# Reading a minibinder's interface with SdhE, side chain by side chain

The surface this binder covers on SdhE, an FAD assembly factor from Paracoccus, is built from helices and neighbouring loops. It mixes aromatic and aliphatic side chains with a polar stretch of serine, arginine and histidine. Facing it is a helical minibinder of 92 residues.

Target sequence: METPENRLKRLRMRSWRRGMKEMDLILGPFADAELAGLTDALLADYEQLLAENDQDLYRWIVARSRHEAAGPEALSALLDRIAASAFGRFGPDDRHFTNMPAKTRAD

Starting binder: SPSEAEFERLIEEVIRKVKGEEELESARALRDRVLEYRREGKLSEENLRRFVDVFRRYLEKYRSVPEEEKELLIIAMLLNLFTFLDELVAEQ

All structures and binding effects here are computed, not measured. Each variant is compared with the baseline, the best design up to that point.

## 1. A76->V

Is the A76->V variant, mutated in helix 4, predicted to bind SdhE less well than the starting design?

Result: Yes, less well. Binder A76 rests against target F87 and F90, and with valine there the complex cannot be modelled reliably. A branched side chain is probably too bulky so close to these rings. Alanine stays.

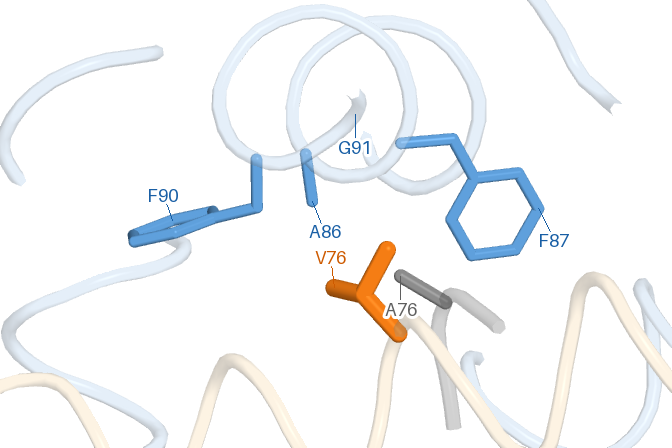
A76->V beside target F87 and F90, with the old side chain gray, the new one orange and target residues blue. Only one of the repeated predictions is pictured each time, with dashes for its possible hydrogen bonds; only those that persist from model to model count as bonds in the text.

## 2. G20->R

Plainly put, does the loop mutation G20->R help or harm predicted binding?

Result: It helps. Binder G20 has no lasting contact with SdhE. Arginine reaches target M20 and Y58 and forms a salt bridge with target E22. Its long hydrocarbon stem and positive tip seem well matched to a spot with greasy and acidic groups side by side. G20->R joins the baseline.

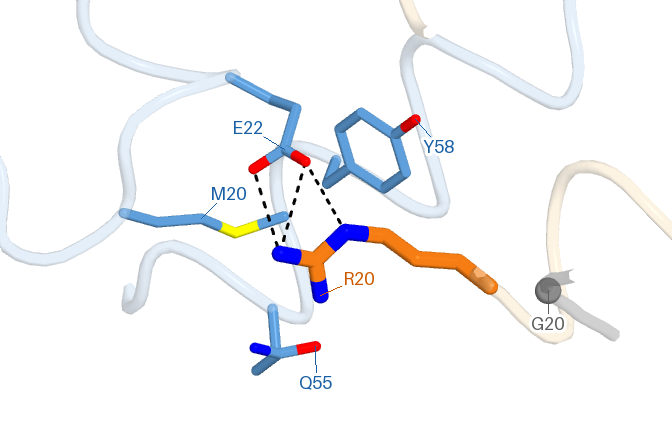
G20->R with target M20, E22, Q55 and Y58.

## 3. F82->I

Is F82->I, in helix 4, likely to strengthen binding?

Result: No, it is predicted to weaken it greatly. Binder F82 lies against target R66, while the isoleucine variant finds no dependable placement. A flat aromatic ring can lie along an arginine in a way a branched aliphatic group cannot, so being hydrophobic may not be enough here. Phenylalanine stays.

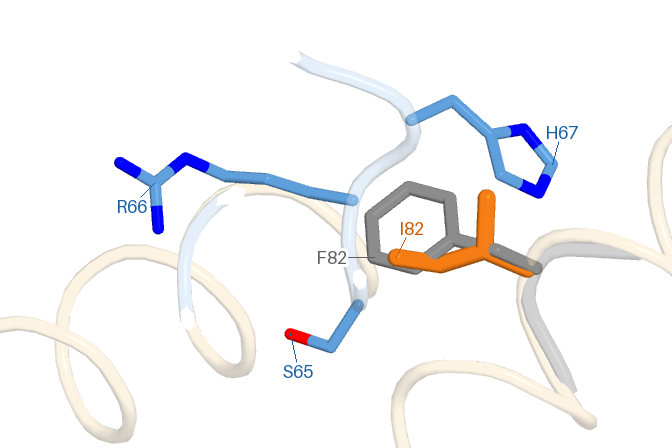
F82->I laid onto the baseline's pose, with target S65, R66 and H67.

## 4. L72->V

Suppose helix 4 carries L72->V. Would this be a poorer binder?

Result: No, it is predicted to be about as good. Binder L72 touches target L25, I26 and F90. The shorter valine keeps I26 and F90 but lets go of L25, as other contacts come and go elsewhere. This hydrophobic patch appears to tolerate a smaller partner, but the baseline keeps leucine.

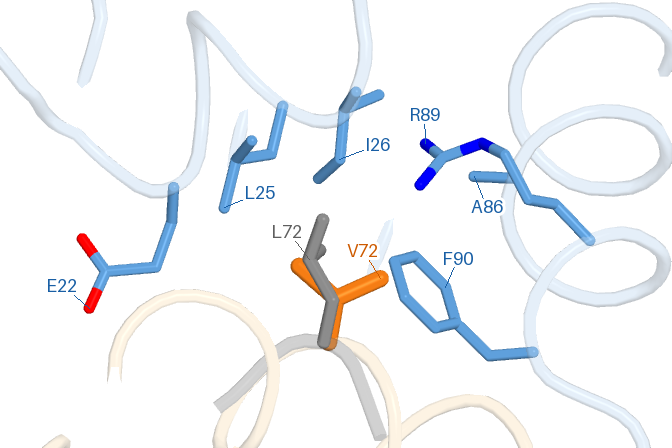
L72->V among target residues including L25, I26 and F90.

## 5. L73->F

Is the L73->F variant, one position further along helix 4, expected to bind less well than the baseline?

Result: No, it is expected to bind better. Leucine and phenylalanine both meet target F90, and binder R20 now also nestles against target E22. Ring-to-ring packing may suit F90 better, though the unchanged partner leaves the reason uncertain. L73->F is carried forward.

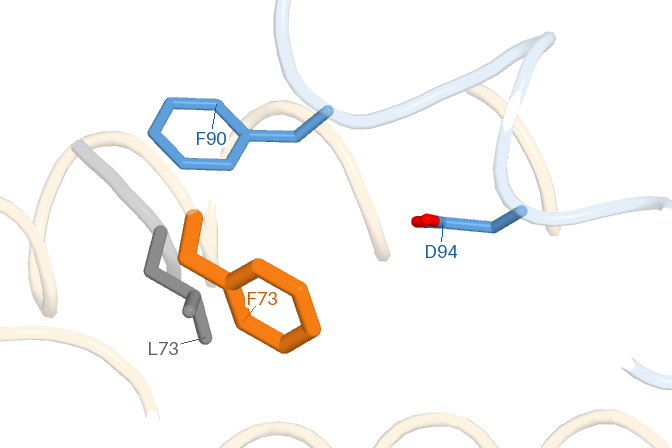
L73->F with target F90 and D94.

## 6. S26->Q/K61->V

Does S26->Q/K61->V, in helices 2 and 3, help or harm predicted binding?

Result: It harms it badly. In the baseline, binder S26 hydrogen-bonds to target S65 and R66, while binder K61 forms a salt bridge with target D94 and leans on F97. The variant yields no trustworthy complex. Glutamine may be too long for serine's place, and valine lacks lysine's charge and reach, but their effects cannot be separated. Neither is kept.

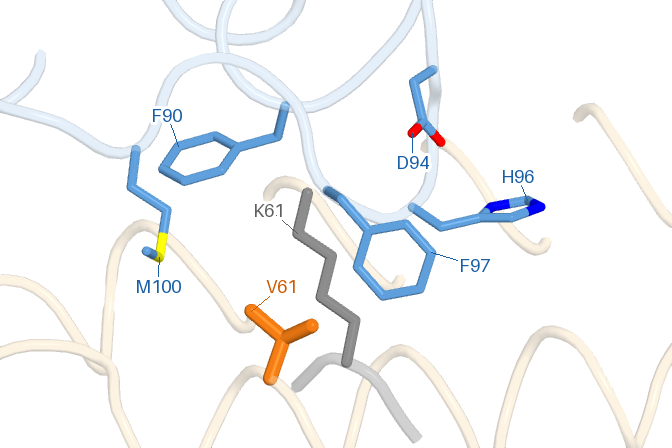
K61->V with nearby target residues including D94, H96 and F97.

## 7. E69->D

Is E69->D, early in helix 4, likely to strengthen binding?

Result: No, the prediction is weaker binding. Binder E69 sits against target F90, as does aspartate, but the binder shifts and its R20 stops packing against target E22. Since the charge is unchanged, glutamate's extra methylene may be what lets it reach F90 without moving the binder. Glutamate stays.

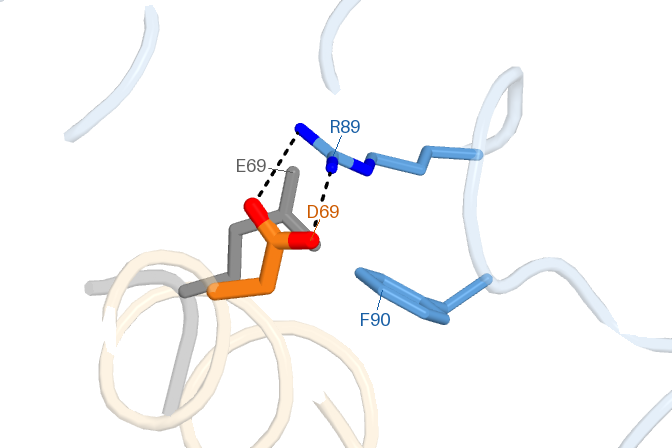
E69->D with target R89 and F90, the old binder laid onto the new pose.

## 8. E87->Q

Suppose E87->Q is present, late in helix 4. Would binding suffer?

Result: No, modelled binding is about the same. Binder E87 has no consistent target partner, and glutamine only grazes target P101. Binder V54 picks up target F97, to no clear benefit. The charge seems to matter little at this fringe position, and the baseline is unchanged.

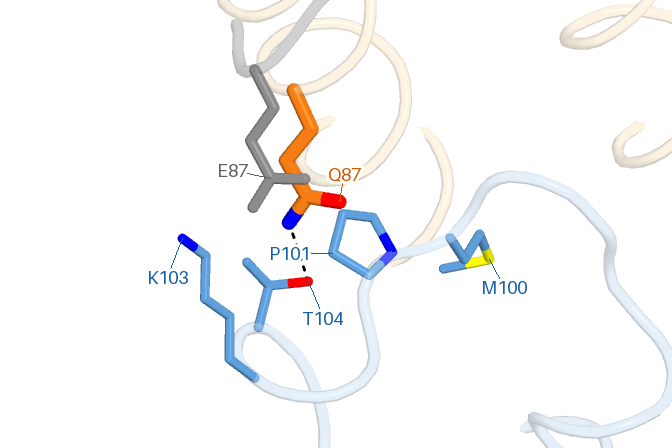
E87->Q near target M100, P101, K103 and T104.

## 9. S26->A

Is the helix 2 variant S26->A predicted to bind less well than the baseline?

Result: Yes, less well. Without the hydroxyl of binder S26, its hydrogen bonds to target S65 and R66 disappear, and alanine merely brushes those residues and target V62. New salt bridges, from binder K61 to target D93 and binder E69 to target R89, do not make up the difference. The hydroxyl appears to do real work, and serine stays.

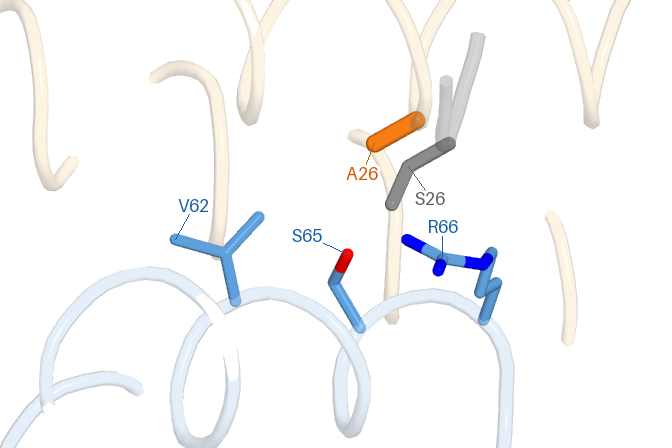
S26->A facing target V62, S65 and R66.

## 10. E22->L/A76->L

Does E22->L/A76->L, in binder helices 2 and 4, help or harm?

Result: It harms predicted binding severely. Leucine at binder position 22 keeps glutamate's partners, target Y58, R59 and V62. At position 76, leucine meets target L25 and F97 in place of F87 and F90. The binder shifts, and its R20 loses its packing against target M20, E22 and Y58. Crowding at 76 would agree with variant 1, though either mutation could contribute. Both are dropped.

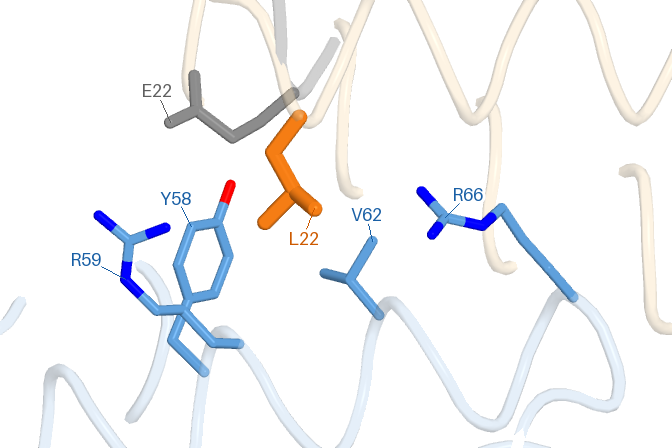
E22->L with target Y58, R59, V62 and R66, the old binder laid onto the new pose.

## 11. A76->K/F82->D

Is A76->K/F82->D, a pair within helix 4, likely to strengthen binding?

Result: No, computed binding is far weaker. Binder A76 normally sits against target F87 and F90, and binder F82 against target R66 and H67. With both replaced, no convincing complex emerges. Lysine brings length and charge to a hydrophobic spot, and aspartate removes a ring, so either could be responsible. The baseline stands.

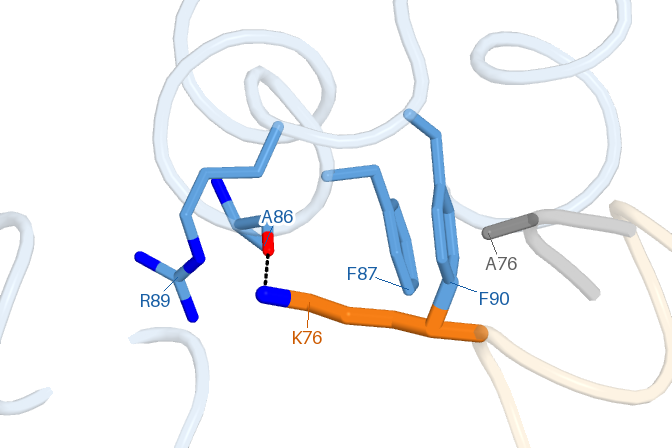
A76->K with target A86, F87, R89 and F90.

## 12. F82->D

Suppose F82->D is present alone. Would this be a poorer binder?

Result: Yes, a far poorer one in the prediction. The ring that meets target R66 and H67 is gone, and again the binder has no reliable placement. An acid beside an arginine looks attractive, but charge apparently cannot replace the ring's broad surface. This mutation could by itself account for variant 11, leaving lysine's effect unknown. F82 stays.

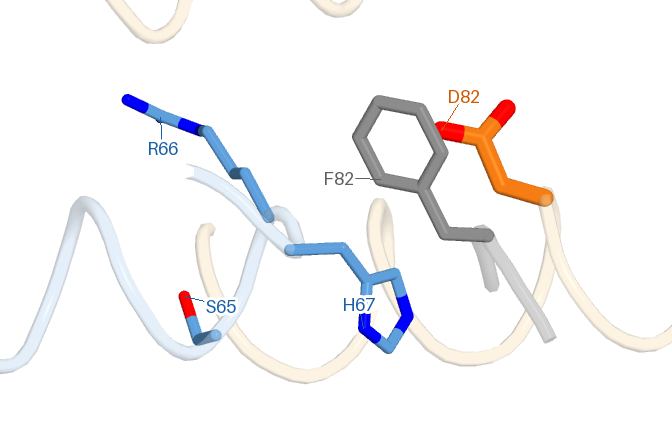
F82->D beside target S65, R66 and H67.

## 13. L79->Y/N80->G

Is the L79->Y/N80->G variant, with adjacent mutations in helix 4, expected to bind less well than the baseline?

Result: No, it is expected to bind far better. Binder L79 contacts target S65 and F87, and tyrosine keeps these while adding H67. Binder N80 touches target G91, a contact glycine gives up. Around them, binder F73 trades target F90 for G91, binder A76 loses F90, binder Y58 gains target P92, and binder L72 gains target E22.

Tyrosine's ring and hydroxyl may suit the border between hydrophobic and polar surface, while glycine may make room for the target's loop. Neither is tested alone, so the credit belongs to the pair, and both enter the baseline.

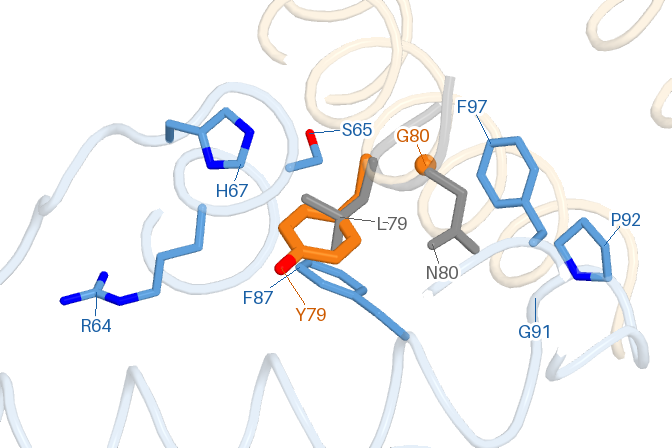
L79->Y/N80->G with target residues including S65, H67, F87, G91 and P92.

## 14. F82->W

Does F82->W, in helix 4, help or harm predicted binding?

Result: Neither, really. In this baseline binder F82 contacts target R66. Tryptophan keeps R66 and adds H67, but binder T83 loses its hydrogen bond to that histidine, and binder V54 and F84 part from target M100. Set beside isoleucine and aspartate, this suggests that an aromatic face is what the position needs. Phenylalanine is retained.

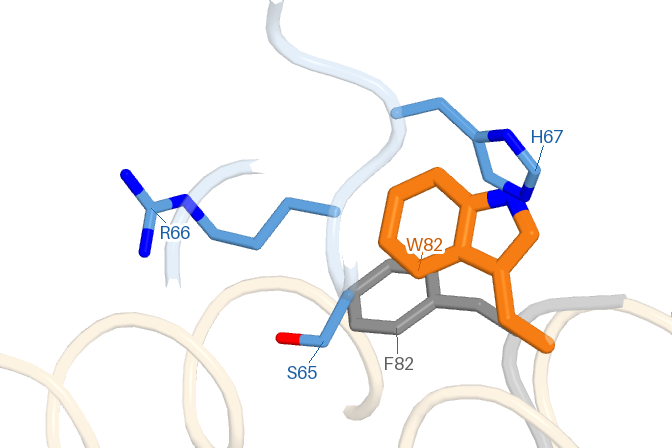
F82->W with target S65, R66 and H67.

## 15. V54->W

Is V54->W, in helix 3, likely to strengthen binding?

Result: No, it is predicted to be roughly neutral. Binder V54 touches target F97 and M100, whereas tryptophan lies against target D94. The larger side chain swaps partners, which may be why its added bulk brings no gain. Valine stays.

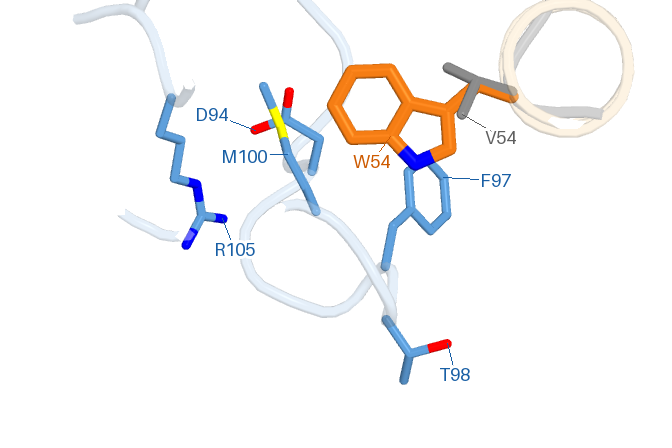
V54->W near target residues including D94, F97 and M100.

## 16. A76->W/E87->V

Suppose helix 4 carries A76->W/E87->V. Would this be a poorer binder?

Result: Yes, it is predicted to be much poorer. Binder A76 touches target F87, and tryptophan reaches F90 as well. However, valine loses binder E87's glancing contact with target P101, and binder V54 and F84 come away from target M100. A bulky residue at 76 may wedge the surfaces apart, although this pair does not isolate it. Neither mutation is kept.

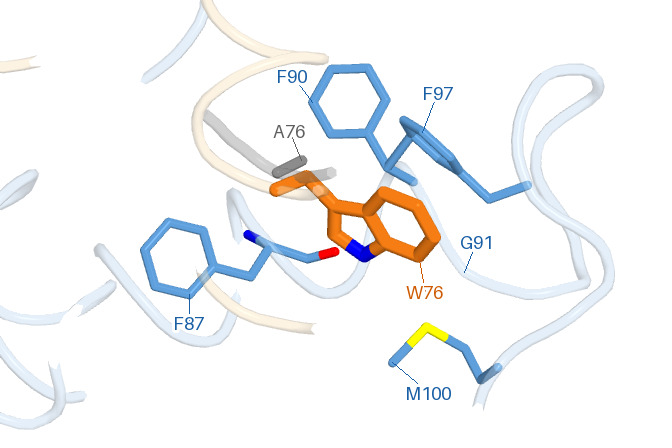
A76->W among target F87, F90, G91, F97 and M100.

## What SdhE asks of a binder

The best design is variant 13, which carries G20->R/L73->F/L79->Y/N80->G. It is predicted to bind far better than the start, and its interface is modelled with confidence.

Final binder: SPSEAEFERLIEEVIRKVKREEELESARALRDRVLEYRREGKLSEENLRRFVDVFRRYLEKYRSVPEEEKELFIIAMLYGLFTFLDELVAEQ

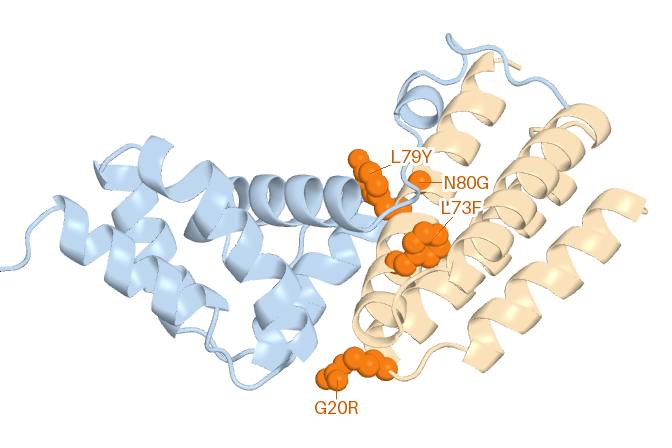
The final complex, with the target pale blue, the binder pale orange and side chains that differ from the start as orange spheres.

The predictions favor a largely hydrophobic face on binder helix 4. There, L72 covers target L25, I26 and F90, with valine also tolerated, while binder I75, A76 and Y79 gather around target F87. They favor phenylalanine over leucine at binder position 73, small alanine at 76, tyrosine at 79 together with glycine at 80, and an aromatic ring at 82 against target R66.

Around that core, they favor polar side chains of suitable reach: arginine at binder position 20 to pair with target E22, serine at 26 to hydrogen-bond with target S65 and R66, and glutamate at 69 against target F90. Binder positions 54 and 87 each accept a substitution with little effect. The changes to avoid, by these predictions, are enlarging 76, removing the ring at 82, losing the hydroxyl at 26 and shortening the side chain at 69.